Design review of a minibinder against FlhC

The target is the flagellar transcriptional regulator FlhC.

Target sequence: MIGKKVLDEIYEINIAMELIVLGARMQVLESETSVSRRRLVRLYKEIRGCPPPKGMLPFSEDWFMCWEQNIHSSLFYNIYLCLQKTENERPITTLMQAYRLYLEQCYPHSSETPVLGLTRAWTLLRFIGCGMISRKSCMLCAGGFVMVTEFIKEPFTCSLCCPPSRALKKFSATSGSS

Starting binder: MEELKKKVRDFLKSQGVSEEDQKELVPYVMQMILFHRVIKGYPPSAKIHIPLYFESKGVITVLVRLEN

Structure prediction before any mutation:
Amino acid sequence: MIGKKVLDEIYEINIAMELIVLGARMQVLESETSVSRRRLVRLYKEIRGCPPPKGMLPFSEDWFMCWEQNIHSSLFYNIYLCLQKTENERPITTLMQAYRLYLEQCYPHSSETPVLGLTRAWTLLRFIGCGMISRKSCMLCAGGFVMVTEFIKEPFTCSLCCPPSRALKKFSATSGSS
Amino acid sequence: MEELKKKVRDFLKSQGVSEEDQKELVPYVMQMILFHRVIKGYPPSAKIHIPLYFESKGVITVLVRLEN
Repeated sequence: MIGKKVLDEIYEINIAMELIVLGARMQVLESETSVSRRRLVRLYKEIRGCPPPKGMLPFSEDWFMCWEQNIHSSLFYNIYLCLQKTENERPITTLMQAYRLYLEQCYPHSSETPVLGLTRAWTLLRFIGCGMISRKSCMLCAGGFVMVTEFIKEPFTCSLCCPPSRALKKFSATSGSS
Repeated sequence: MEELKKKVRDFLKSQGVSEEDQKELVPYVMQMILFHRVIKGYPPSAKIHIPLYFESKGVITVLVRLEN
């Protein structure tokens, strides 16, 4: 407490509150803010109405390689890169802005659970930072897609330009399903 | 695919986007269009709001028709 300005504490608490609203797990909150664990748990309960979930974060890069998950993750990361170039912000602030824009693009009228959660987006950036995941451009549309670095092959054609047959079945069946 | 890329390029030019900025924005806009058509299943007649991220201007939102 002593030696820390009140405005700095309020700033950190505001970041923590925004992250909780966006669905961050405790590991994100503890990693990205200087707010004490005790206060983070209290904030979480006040905002979400329940205790923070327990358990380990998923650490597998394979999740990001599944068709729909890959596309959502790639959209998010491309937004993140654009904001990073145009703004000089703390990385967690840029992440939150990119994630809000991802939600606006992918879920503008829906309360659906997003395919890419905030904690997954945070984990993606960590995998990219350590080189486990890289971004590659599609040879057809030039769009960037995240891929496990050791599995990258050239030339690359993305699953938006060439959707898998499972995606075609999904579109055919969506109106008849309930 | 090249036809859609040309339409996106022409649209961005009509919005006053420089050729330099187009290098990054064309793939981004194409990806957003393809996402909404392929994943969300929106019809070609639908319009979507796409935020454009410029180094010089920050973020502006444009309305894009999926066929255009």

All structures and binding changes described here were predicted by computer, not measured at the bench.

Step 1 made P27→R in the binder's second helix, where the proline rested against target A142. The mutant was predicted to be a far weaker hit than its parent, the starting design. It had no reliable binding mode, perhaps because a long, charged side chain fits this spot poorly.

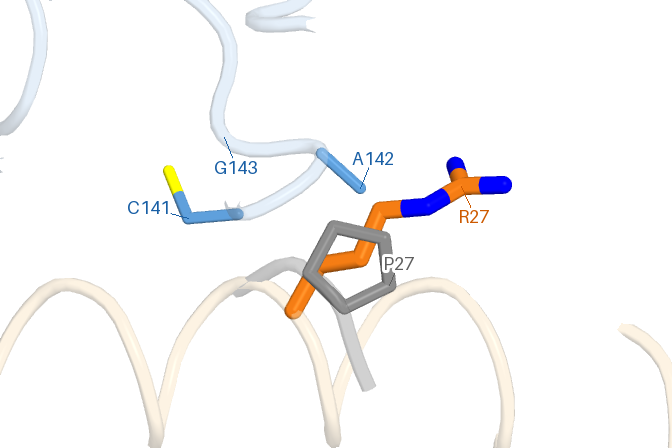
P27→R near target C141, A142 and G143, with the old side chain gray, the new one orange and target residues blue. Only one of the repeated predictions is pictured each time, with dashes for its possible hydrogen bonds; the text counts only contacts that most of the models share.

Step 2, E24→A, replaced a second-helix glutamate that formed a salt bridge with target K85. It left predicted affinity about unchanged and was not kept. Alanine made no lasting contact, so the bridge probably contributed little.

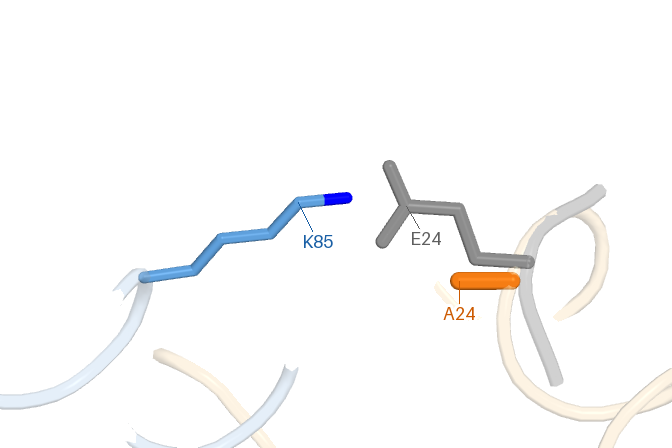
E24→A beside target K85.

Step 3 was Q31→T, midway along that helix. The glutamine touched target L75 and hydrogen-bonded to N78 and the G144 backbone. The change increased predicted affinity, giving a new parent. Threonine kept the L75 and G144 contacts and added target F145, though it lacked the N78 bond. Its short, branched side chain may suit a site needing both a hydrogen bond and nonpolar packing. Nearby, binder E24 switched its salt bridge to target R135.

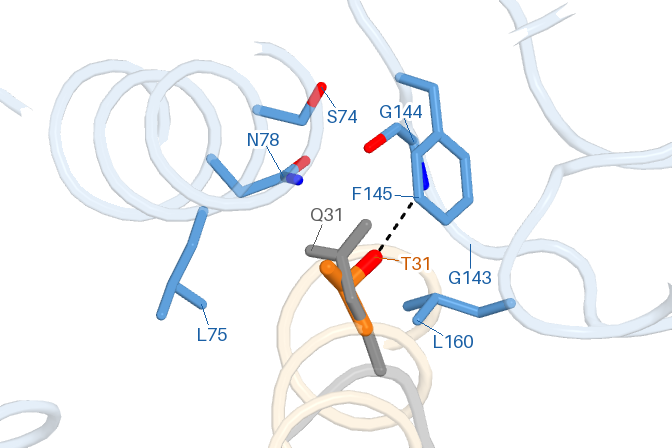
Q31→T among target L75, N78, G144 and F145.

Step 4 combined E2→F + L34→Y + F35→L. E2, in the first helix, grazed target L140. In the second, L34 lay against target C141 and L160, and F35 against I71, H72, L75 and C106. This binder was predicted to be a far weaker hit than the parent. No dependable complex emerged. Reshaping two neighboring hydrophobic contacts may have spoiled the fit, but no single mutation can be blamed.

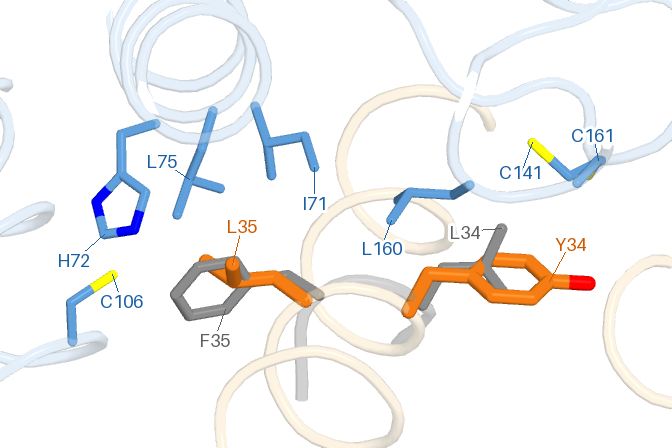
L34→Y and F35→L near target I71, H72, L75, C141 and L160.

Step 5 tried E24→D + P27→K + K40→N, all in the second helix. E24 touched target L81 and K85 and paired with R135, P27 met G143, and K40 packed against C106 and bonded to its backbone. Together the mutations sharply lowered predicted affinity, leaving the binder's placement uncertain. Lysine at 27 is a suspect, given step 1, but was not tested alone.

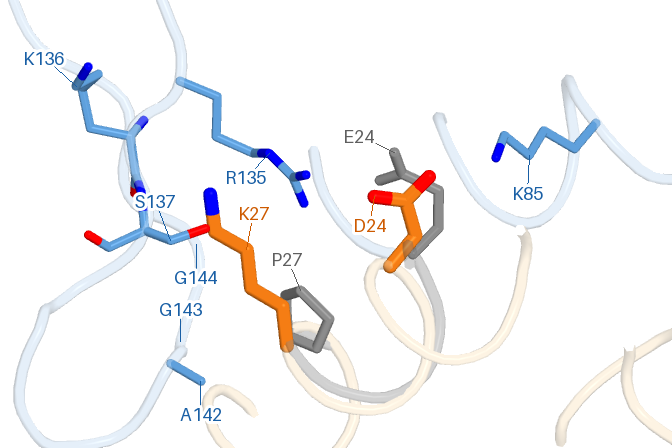
E24→D and P27→K overlaid on the parent's pose, near target K85, R135 and G143.

Step 6 made E24→H, replacing the glutamate that lay against target L81 and K85 and bridged to R135. The change increased predicted affinity and was carried forward. Histidine packed against target L81 and C82, while binder T31 gained a hydrogen bond to target N78. The ring may suit this partly nonpolar helix surface, though the gain could also have come from adjustments nearby.

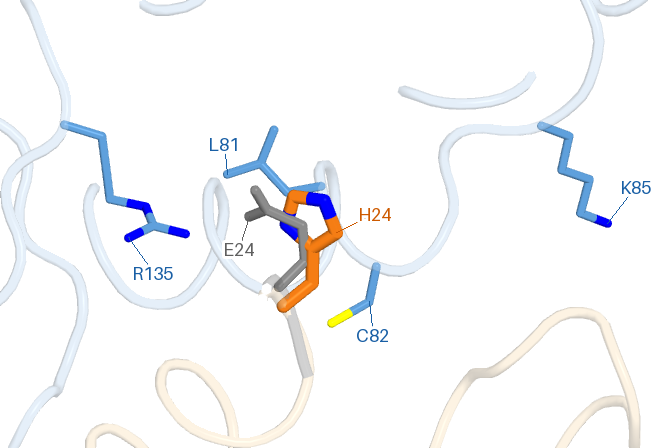
E24→H among target L81, C82, K85 and R135.

Step 7 was P27→S, at a proline now resting on target R135 and G143. The serine binder was a weaker predicted hit than the parent. It hydrogen-bonded to target R135 and the backbones of A142 and G144, but binder T31 lost target F145. Small size and extra hydrogen bonds apparently could not replace proline's rigid, nonpolar ring.

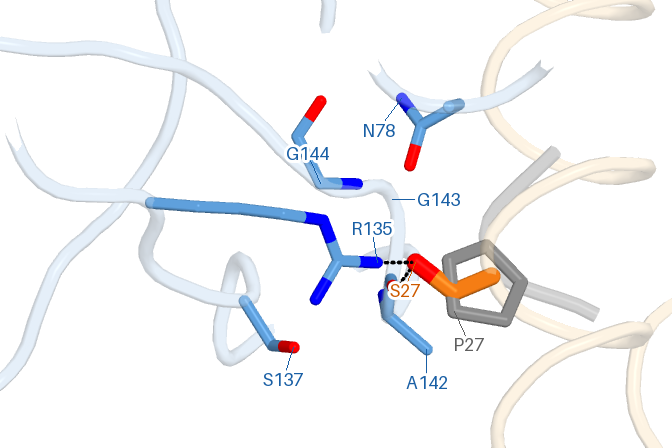
P27→S near target R135, A142 and G144.

Step 8 applied P27→R to the current parent, again replacing the proline against target R135 and G143. It cut predicted affinity steeply. No credible binding mode was found, consistent with a poor fit for bulk and positive charge there.

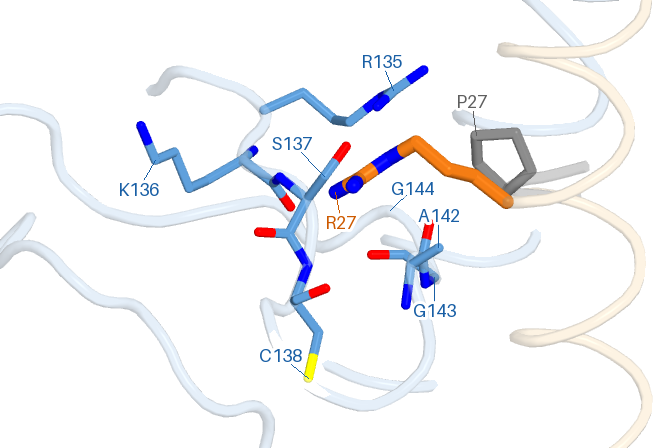
P27→R overlaid on the parent's pose, near target R135, A142 and G143.

Step 9, F35→Y, added a hydroxyl to the ring lying against target I71, H72, L75 and C106. The change raised predicted affinity, and this design became the parent. Tyrosine kept H72, L75 and C106 but not I71. No new hydrogen bond appeared, so the contacts do not explain the gain.

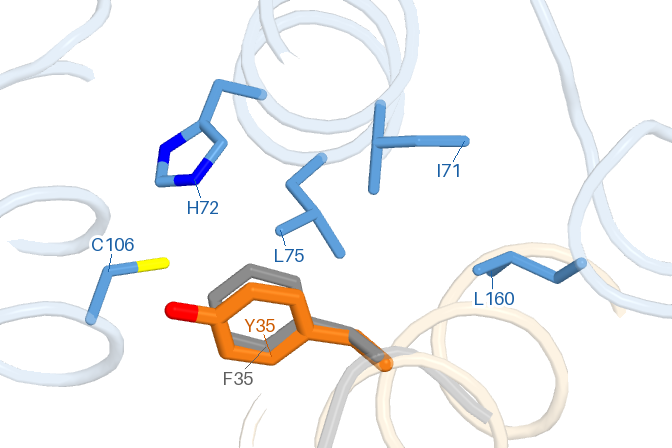
F35→Y among target I71, H72, L75 and C106.

Step 10 made E55→K at a binder loop position with no persistent target contact. The mutant was a comparable predicted hit, and the parent stayed. Lysine only brushed target Q84, suggesting that charge mattered little at this edge.

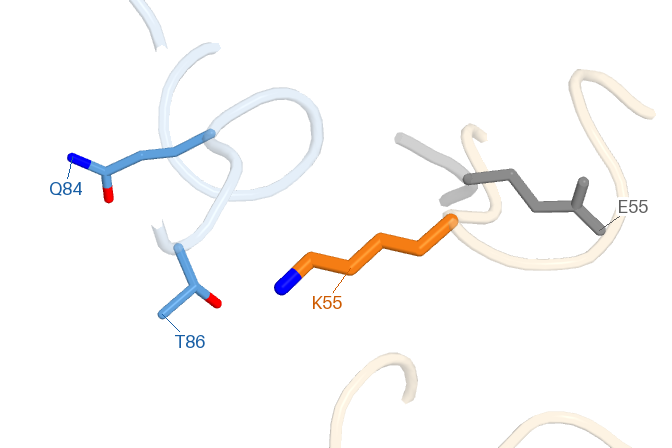
E55→K near target Q84 and T86.

Step 11 combined P27→R + P51→K + E55→K. P27 rested on target R135 and G143, P51 in the first strand touched Q105, and E55 had no stable partner. The set greatly lowered predicted affinity. K51 formed a salt bridge with target E104 and K55 grazed Q84, while R27 bonded to S137 but sat close to the like-charged R135. That repulsion offers a plausible reason, in keeping with the earlier arginine results.

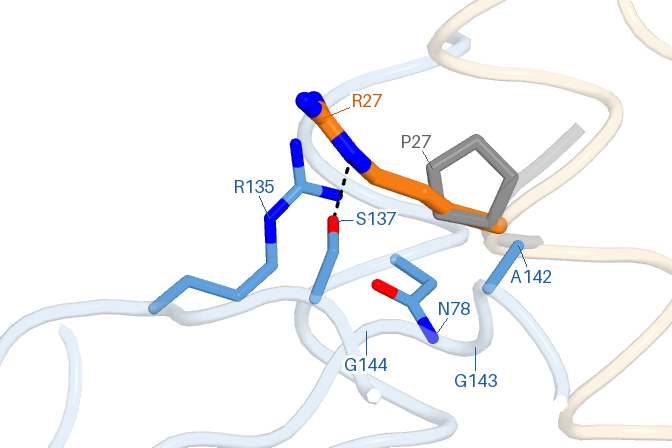
P27→R near target R135, S137 and G143.

Step 12 was Y53→P in the first strand, where tyrosine touched target L83 and L101. The change did not appreciably alter predicted affinity and was not retained. Proline packed against target I79, C82 and L83, apparently trading one hydrophobic fit for another.

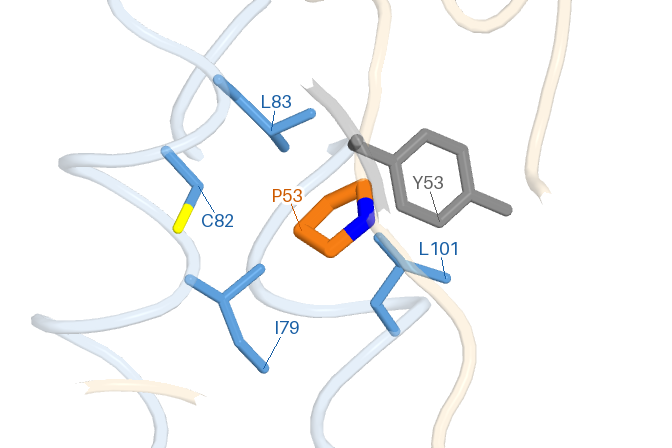
Y53→P among target I79, C82, L83 and L101.

Step 13 tried D21→E + T31→Q + I39→V along the second helix. D21 had no regular contact, T31 touched target L75 and F145 and bonded to N78 and G144, and I39 met W67, L160 and F171. This binder was predicted to be a weaker hit than the parent. E21 stayed unengaged, V39 touched target W67 and I71, and Q31 kept the hydrogen bonds but lost F145. That loss echoes step 3, although the mutations cannot be separated here.

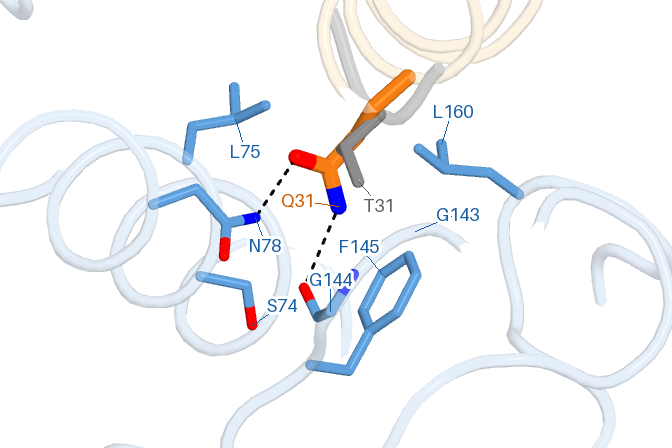
T31→Q among target L75, N78, G144 and F145.

Step 14, H24→E, replaced the histidine lying against target L81 and C82. It kept predicted affinity about level, and histidine stayed. Glutamate touched L81 and restored the R135 salt bridge. The advantage seen in step 6 therefore seems to have depended on the surrounding design.

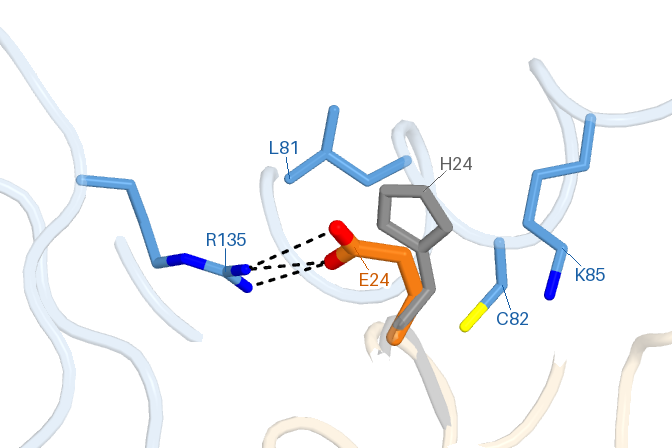
H24→E near target L81, C82 and R135.

Step 15 combined M32→A + P51→K + Y53→P + E55→K. M32, in the second helix, touched target L75 and Q105, P51 touched Q105, Y53 met L83 and L101, and E55 had no settled contact. The combination increased predicted affinity and became the parent. A32 only skimmed target L75, which binder Y28 now reached. K51 paired with target E104 and made a backbone hydrogen bond with Q105, P53 covered I79, C82 and L83, and K55 grazed K85. Since the mutations at 53 and 55 had each been neutral, the room freed at 32 or the new salt bridge may have helped, but neither was isolated.

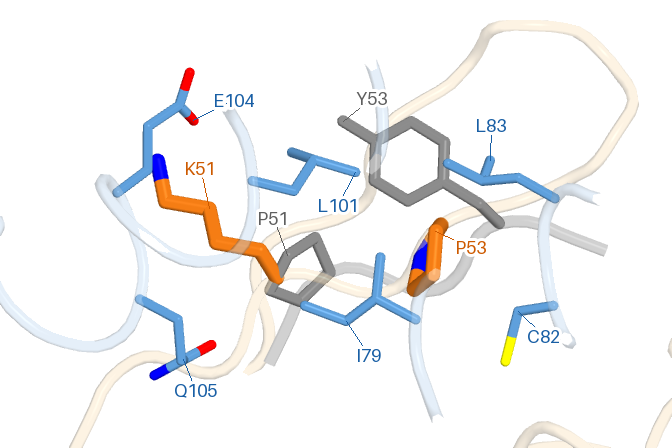
P51→K and Y53→P near target I79, C82, L83, E104 and Q105.

Step 16 made H24→E in this parent, where histidine still touched target L81 and C82. The mutant was a comparable predicted hit and was not adopted. Glutamate kept both contacts and added the R135 salt bridge, again suggesting that a charge pair here was worth little.

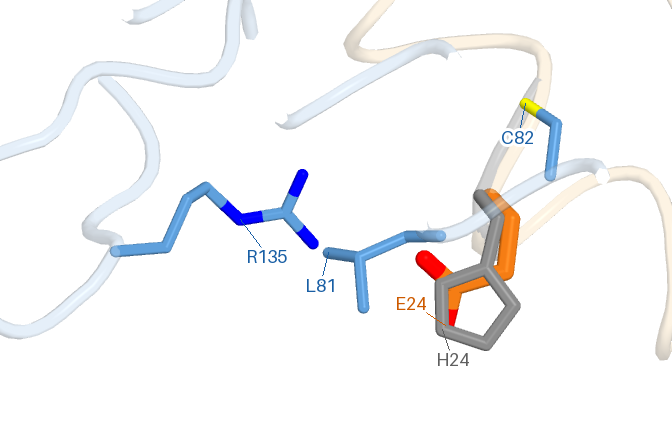
H24→E beside target L81, C82 and R135.

Step 17 was V29→A + I39→V + P53→L. V29, in the second helix, had no consistent target contact, I39 touched target W67, I71 and L160, and P53 met I79, C82 and L83. The set raised predicted affinity and was kept. A29 remained unengaged, V39 retained only W67, and L53 moved to target L101. Binder T61 and L63 gained contacts with target L83 and E104, respectively. Repositioning of the strands may explain the gain, but no mutation can be credited alone.

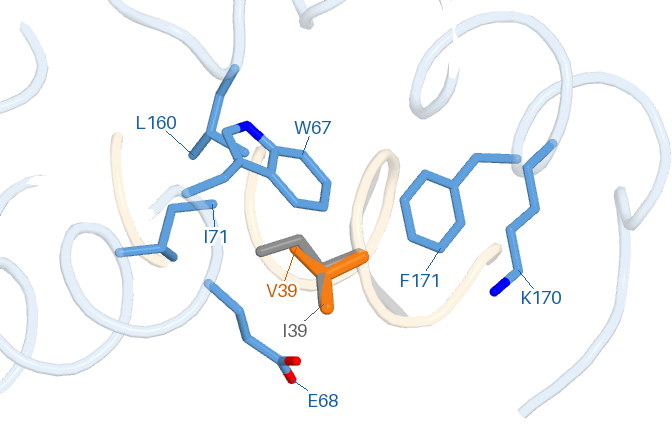
I39→V near target W67, I71 and L160.

Step 17 gave the best design overall, with a confidently modelled interface and far stronger predicted binding than the start. It carried E24→H + V29→A + Q31→T + M32→A + F35→Y + I39→V + P51→K + Y53→L + E55→K.

Final binder: MEELKKKVRDFLKSQGVSEEDQKHLVPYAMTAILYHRVVKGYPPSAKIHIKLLFKSKGVITVLVRLEN

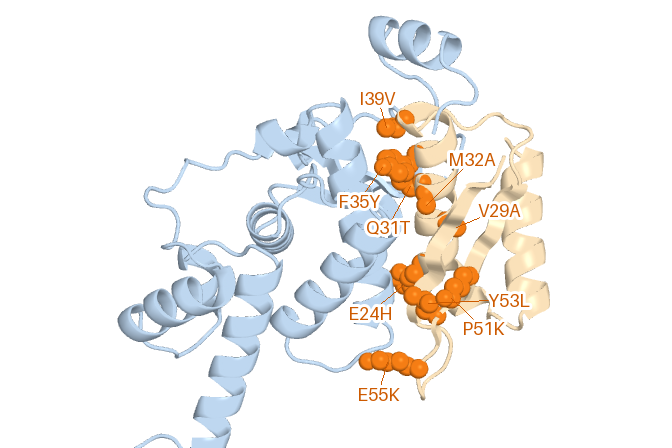
The final complex, with the target pale blue, the binder pale orange and the side chains changed from the start as orange spheres.

The predictions favor a binder whose second helix carries the core of the interface. They prefer proline at binder position 27 against target G143 and G144, threonine at 31 to pack against L75 and F145 while hydrogen-bonding to N78 and G144, and tyrosine at 35 against I71, H72, L75 and C106. Binder Y28 covered target L75, N78 and I79, while M30, L34, V38 and V39 formed a hydrophobic face toward target C141, L160 and W67, though none of these was varied alone. Along the strands, position 53 accepted several hydrophobic side chains, and residues 60 to 65 added contacts around target L83, E104 and Q105.

Binder positions 24 and 55 appear tolerant, and salt bridges from 24 brought no clear predicted benefit. The predictions argue most strongly against replacing P27, especially with a long, positive side chain beside target R135. They also counsel caution over restoring glutamine at 31 or reshaping 34 and 35 together.